Biochemist: What surface does this minibinder cover on its target, the DUF5615 family PIN-like protein from Synechococcales?

Target: MHVGLAGAKDAAVFAHALARDQIVVTVNVGDFIRLAATIEVHPGVIALREAGLSAEQQWLRVQSACQLIQQRKDTDLINRVLEIQSEAVDVWHEIPAS

Starting binder: MSKERNKELMKAMNELLADPKANKVMRDIYVSAVKNGKQPIIGLSKKDLKVLIDLFKDGVLVKEVTEDEIYELAKAQ

Co-folded model of the target and the binder:
Amino acid sequence: MHVGLAGAKDAAVFAHALARDQIVVTVNVGDFIRLAATIEVHPGVIALREAGLSAEQQWLRVQSACQLIQQRKDTDLINRVLEIQSEAVDVWHEIPAS
Amino acid sequence: MSKERNKELMKAMNELLADPKANKVMRDIYVSAVKNGKQPIIGLSKKDLKVLIDLFKDGVLVKEVTEDEIYELAKAQ
């Protein structure tokens, strides 16, 4: 069984974040959705789908994501992946499902 | 982490983002992590704020905010 270097690196990043109760921010949307599906409980993922964002642009999207989260009635990200497709388009995943 | 603690984390993060000085520190840490090929991981606990302060002291971050300002933000948690 072979896991690509990017996949192995992403798994290590996720394990590190889990141990520290940290929310991961990633541009590797598909990889982290797959990783989240393998974990019983995680503190949440913010995934940026847009290609070619500079670091500064990513920060703007992260801030917008945090505002979107705060607008929800239930603001926790436990077992949720918030996918930001653009400044105006977001998708909420429950991964793993209840 | 419990749902209650996760909600507290998100609330603390949004309170910090609303403060222009804290926002700039968090931005600089995020941007530095991305530019250095590190995975940006955003935590908002007192432990995570200590990590931000330590990264600042180690010269990883752009110095546009003082250590005292970082400490005051950490104490507000």
């Amino acid at each position: 069984m072979h896991v690509g270097l990017a996949g192995a690196k992403d798994a290590a990043v996720f394990a590190h974040a889990l141990a520290r109760d940290q929310i991961v921010v990633t541009v590797n949307v598909g990889d982290f959705i797959r990783l989240a599906a393998t974990i019983e409980v995680h503190p949440g993922v913010i995934a940026l789908r847009e290609a070619g964002l500079s670091a500064e642009q990513q920060w703007l999207r992260v801030q917008s994501a945090c505002q979107l989260i705060q607008q929800r009635k239930d603001t926790d990200l436990i077992n949720r992946v918030l996918e930001i497709q653009s400044e105006a388009v977001d998708v909420w995943h429950e991964i793993p499902a209840s | 982490m419990s749902k209650e603690r996760n909600k507290e984390l998100m609330k603390a993060m949004n309170e910090l983002l609303a403060d222009p000085k804290a926002n700039k520190v968090m931005r600089d840490i995020y941007v530095s992590a991305v530019k250095n090929g590190k995975q940006p991981i955003i935590g908002l606990s007192k432990k995570d704020l200590k990590v931000l302060i330590d990264l600042f002291k180690d010269g990883v971050l752009v110095k546009e905010v003082t250590e005292d300002e970082i400490y005051e933000l950490a104490k507000a948690q």

Structural biologist: Its first two helices lie over the target's A55–Q70 helix and D74–I78 loop, while its first strand runs beside target I23–V25. Every structure and outcome here is computed, not measured. Each variant edits the incumbent, the best binder so far.

Biochemist: What happens with V31K in helix 2 and I41L in strand 1?

Structural biologist: The modelled interface deteriorates sharply. V31 rests against target A55 and E56, and I41 against target Q22. The variant cannot be placed reliably, so contacts cannot say which edit is responsible.

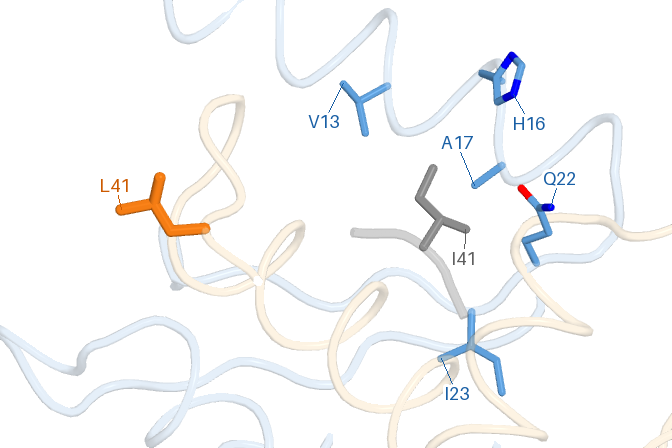
I41L, overlaid on the earlier pose, near target V13, H16 and Q22, with the old side chain gray, the new orange and target residues blue. Each close-up shows one of several predicted models, with close polar atoms joined by dashes; the text goes by what most predictions agree on, which may be fewer bonds.

Biochemist: And I41T, with D54H in strand 2?

Structural biologist: The calculation favors this pair, making it the incumbent. The pose shifts, position 41 trades target Q22 for V24, and H54 reaches target H16, whereas aspartate had no stable partner. Threonine suits strands and histidine offers a ring to lean on, so either could help.

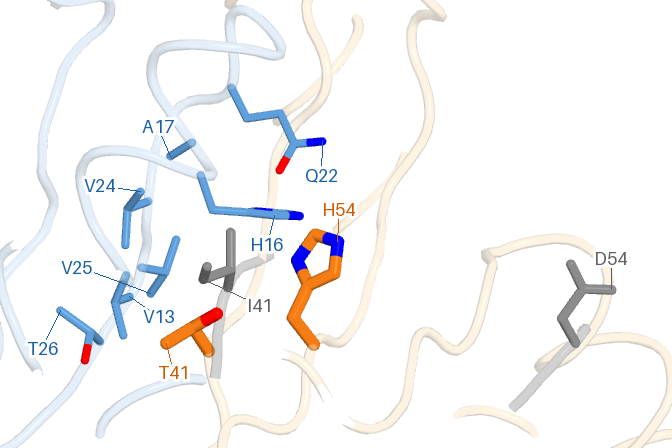
I41T and D54H with target H16, Q22 and V24.

Biochemist: K3Y in helix 1, with I42V in strand 1?

Structural biologist: That is disfavored. Position 3 exchanges a backbone hydrogen bond to target T75 for contact with D76. V42 still touches target V25, but its backbone pairs with target I23 instead as the pose shifts. Neither edit is isolated.

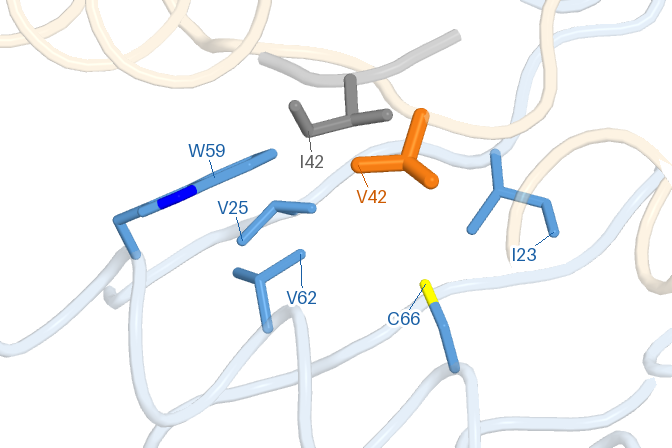
I42V with target I23, V25 and V62.

Biochemist: What about D58M in a loop and L61Q in strand 3?

Structural biologist: The modelled interface deteriorates. Methionine cannot keep D58's salt bridge to target K9, and glutamine gives up L61's contact with target H16. Either loss may matter, and the binder also moves.

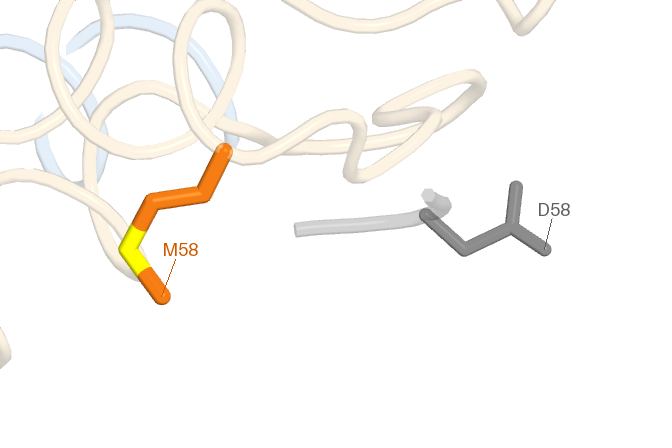
D58M, with the old binder overlaid on the new pose.

Biochemist: M10I in helix 1 and K47L in a loop?

Structural biologist: The modelled interface improves, and both edits carry forward. M10 touched target C66 and I69; isoleucine meets target I23, I69 and Q70, perhaps fitting this largely nonpolar patch better. L47 drops a marginal contact with target D21, though it could still share the credit.

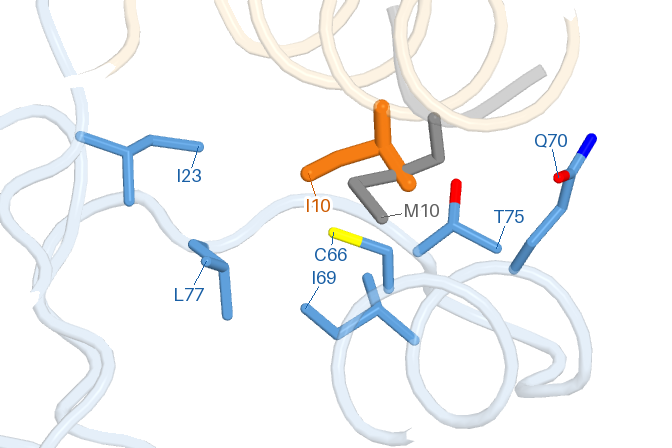
M10I with target I23, C66, I69 and Q70.

Biochemist: How do D28E in helix 2 and K38Q in the following loop fare?

Structural biologist: They are favored and join the incumbent. Neither position holds the target steadily, before or after, so direct contacts don't explain it. Elsewhere, binder Q39 gains a hydrogen bond to target T26, while binder K35 loses its salt bridge to target E56.

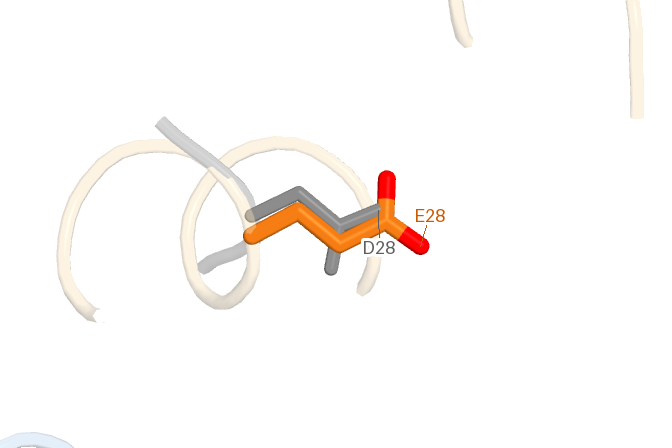
D28E on the binder.

Biochemist: R27E in helix 2, with F56L in strand 2?

Structural biologist: Strongly disfavored. E27 lies against target W59 just as arginine does, but leucine loses F56's contacts with target V13 and H16. The aromatic ring may be needed to reach that helix.

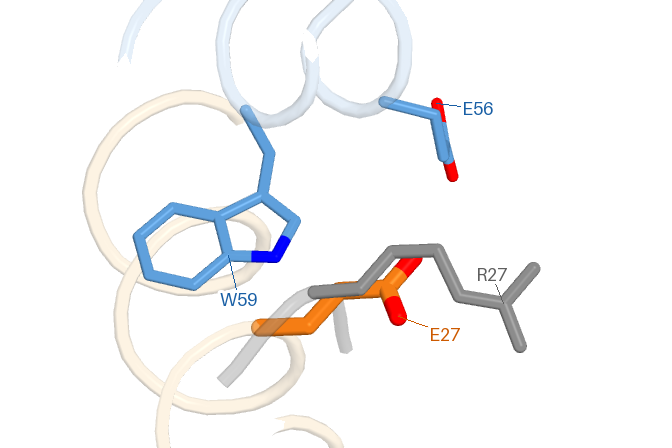
R27E with target E56 and W59.

Biochemist: Suppose F56L comes with L17M in helix 1.

Structural biologist: The modelled interface again deteriorates greatly. M17 retains leucine's partners, target W59, Q63 and C66, while L56 again lets go of target V13 and H16. That points toward F56L without clearing L17M.

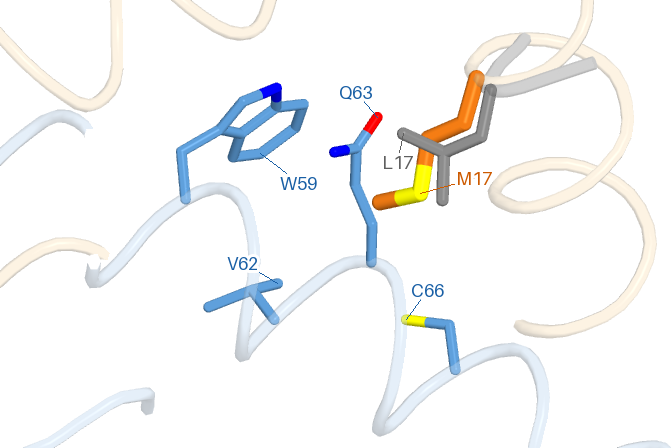
L17M with target W59, Q63 and C66.

Biochemist: And R27E with A22L, both in helix 2?

Structural biologist: The modelled interface holds about level, and the incumbent stays. Position 22 has no steady partner either way, and E27 keeps target W59. The charge reversal looks tolerable, implicating F56L in their earlier pairing.

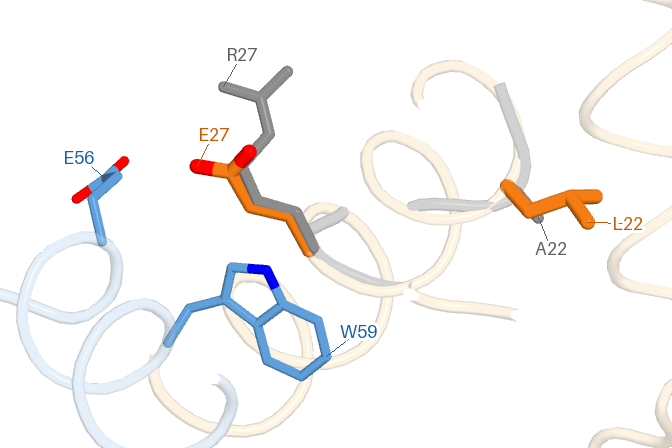
R27E and A22L with target E56 and W59.

Biochemist: What does K3L with D58P do?

Structural biologist: It is heavily disfavored. L3 preserves lysine's contacts with target D76 and I78, but proline removes the salt bridge to target K9. Both replacements of D58 break that pair, suggesting it matters; proline may also strain the loop.

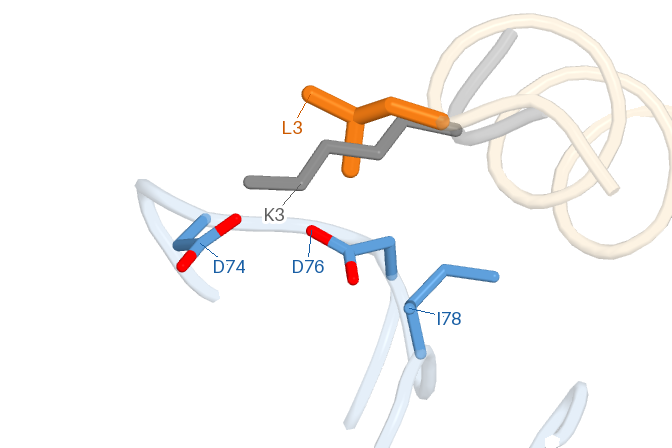
K3L with target D74, D76 and I78.

Biochemist: L17M together with T66S in strand 3?

Structural biologist: The modelled interface deteriorates markedly. M17 keeps the same neighbors, and neither threonine nor serine at binder position 66 engages the target, so local contacts offer no explanation. The pose does shift, with binder M1 and K3 losing contacts.

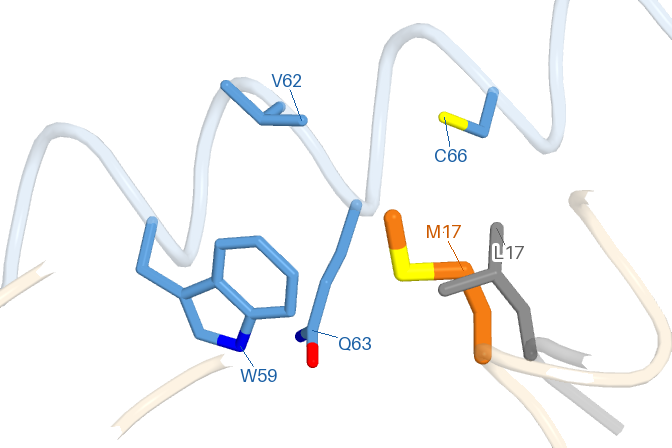
L17M with target W59, V62, Q63 and C66.

Biochemist: K3Y with Y30W in helix 2?

Structural biologist: The calculation disfavors it. Tryptophan keeps Y30's hydrogen bond to target Q58 and contacts with W59 and V62, adding target V27. Y3 keeps target D76 but loses I78. Both variants containing K3Y fall behind, so the larger ring at 30 may not be the cause.

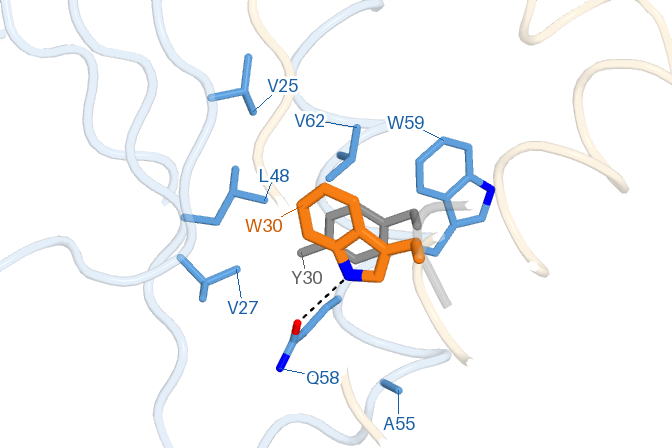
Y30W with target V27, Q58, W59 and V62.

Biochemist: How about K7I in helix 1 with F56V?

Structural biologist: A large deterioration in the modelled interface. I7 still touches target D74 and D76 but lacks lysine's salt bridge to D74, leaving a nonpolar group beside acids. V56 loses target V13 and H16. Both changes plausibly cost something.

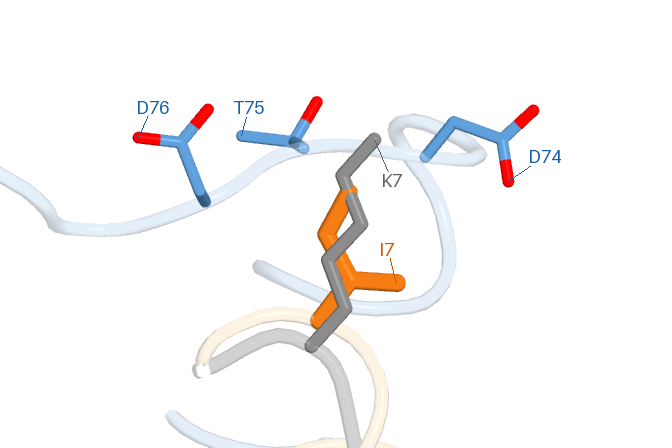
K7I with target D74, T75 and D76.

Biochemist: M1F at the N-terminus and P40S in strand 1?

Structural biologist: The modelled interface fares about the same, so neither is kept. F1 adds target L18, V41 and H42 to methionine's partners, target D21 and P43. S40 keeps the backbone hydrogen bond to target V25 but loses proline's packing there. The effects may cancel, or both be small.

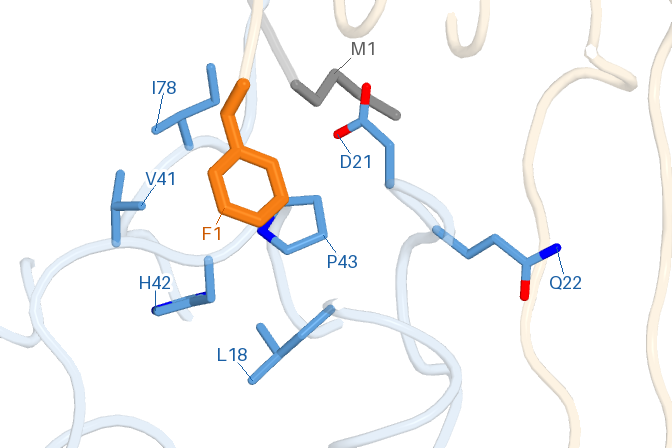
M1F with target L18, D21, V41, H42 and P43.

Biochemist: And P40R with F56E?

Structural biologist: That variant is strongly disfavored. Position 40 moves its backbone pairing from target V25 to V27, and E56 loses target V13 and H16. A carboxylate seems a poor substitute for a ring there, though the altered pairing may contribute.

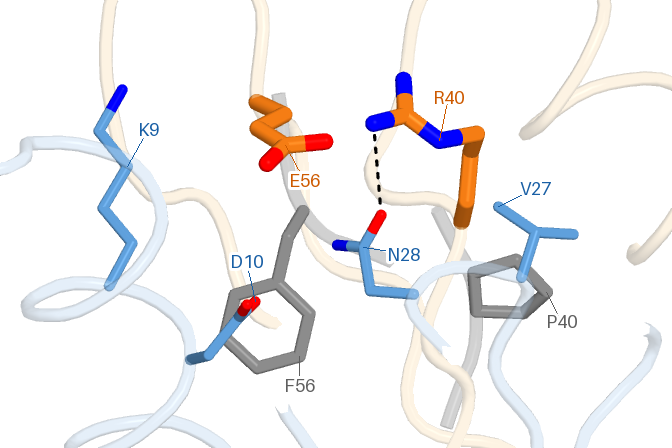
P40R and F56E with target K9, D10, V27 and N28, the old binder overlaid on the new pose.

Biochemist: N6W in helix 1, with Q39I in strand 1?

Structural biologist: The modelled interface deteriorates severely. N6 hydrogen-bonds to the backbone of target P43 and L77, whereas bulky tryptophan finds no lasting contact. Position 39 leaves target T26 and F32 for V27, L48 and Q58 in a shifted pose. The new contacts apparently cannot replace those polar anchors.

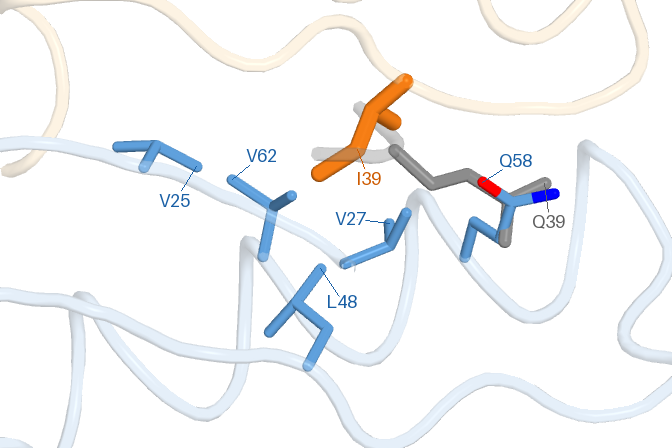
Q39I with target V27, L48 and Q58, the old binder overlaid on the new pose.

Biochemist: What if M1F accompanies F56A?

Structural biologist: It is disfavored by a wide margin. F1 again reaches target L18, V41 and H42, while alanine loses target V13 and H16. Since M1F is tolerated alongside P40S, the missing ring at 56 is the likelier cause.

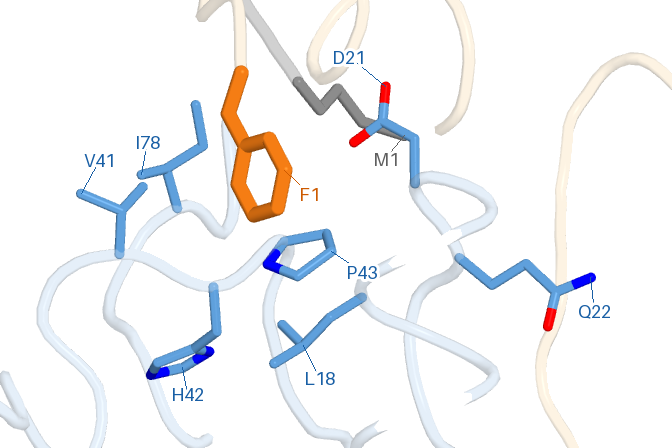
M1F with target L18, V41, H42 and P43.

Biochemist: Y30V and L61T?

Structural biologist: The modelled interface deteriorates steeply. Valine retains only target W59, losing tyrosine's hydrogen bond to target Q58 and contact with V62, and the pose moves. T61 loses just a glancing touch on target H16, so I suspect Y30V more.

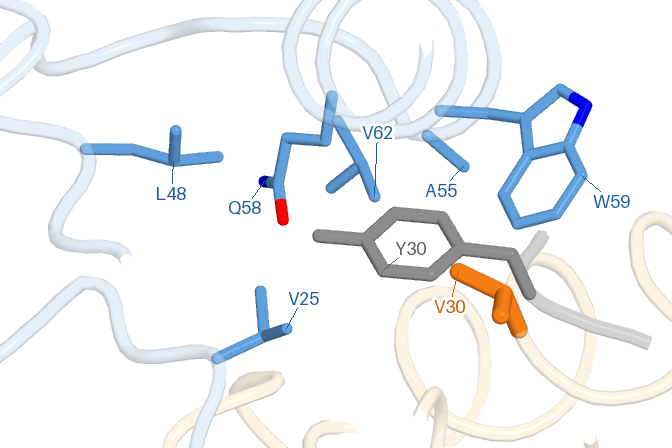
Y30V with target Q58, W59 and V62.

Biochemist: L9V in helix 1, with I42S?

Structural biologist: The calculation strongly disfavors them. L9 and I42 both press against target I23, and I42 also pairs with its backbone. The smaller replacements merely graze it and that pairing disappears, probably loosening a shared hydrophobic cluster.

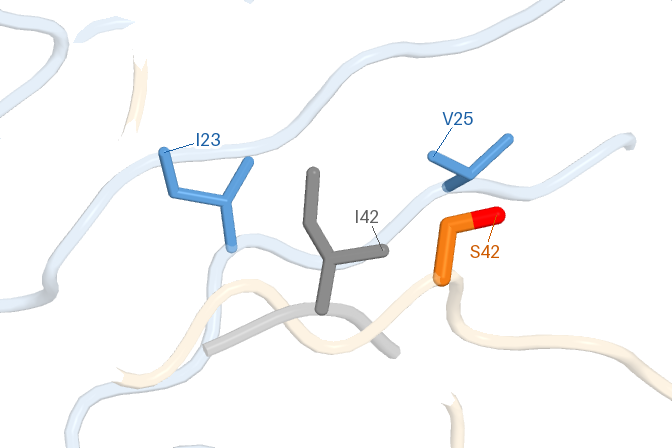
I42S with target I23 and V25.

Biochemist: Which design comes out best overall?

Structural biologist: The incumbent carrying M10I, D28E, K38Q, I41T, K47L and D54H. Its interface is confidently predicted and greatly favored over the start.

Final binder: MSKERNKELIKAMNELLADPKANKVMREIYVSAVKNGQQPTIGLSKLDLKVLIHLFKDGVLVKEVTEDEIYELAKAQ

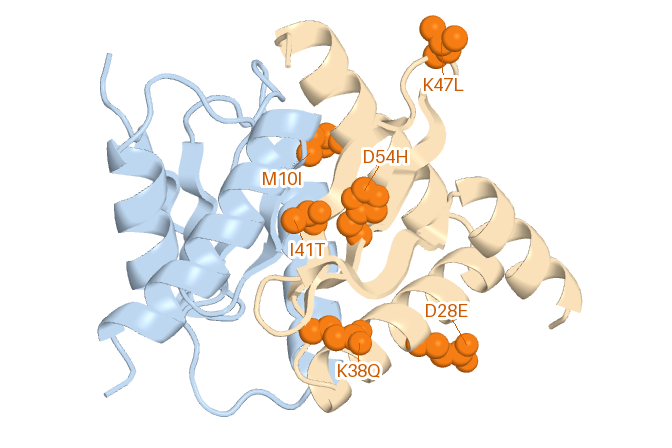
The final complex, with the target pale blue, the binder pale orange and side chains that differ from the start as orange spheres.

Biochemist: So what does this target want from a binder?

Structural biologist: Because edits come in pairs, individual roles are inferred. The predictions most consistently favor binder F56 against target V13 and H16: every variant with leucine, valine, glutamate or alanine there fares far worse. They also favor a hydrogen-bonding aromatic, Y30, against target Q58, W59 and V62, and substantial aliphatic side chains, L9, I10 and I42, over target I23 and I69.

Among polar contacts, they favor binder N6 bonding to the target backbone, a positive K7 opposite target D74, and a negative D58 opposite target K9. Binder Q39, T41 and H54 supply hydrogen bonds to target T26, Q22 and H16, alongside the paired strands.

The predictions argue against shrinking the hydrophobic anchors, removing those two salt bridges or putting bulk at binder position 6, and suggest caution with K3Y and L17M. Extra contacts alone, as with M1F, need not improve the modelled interface.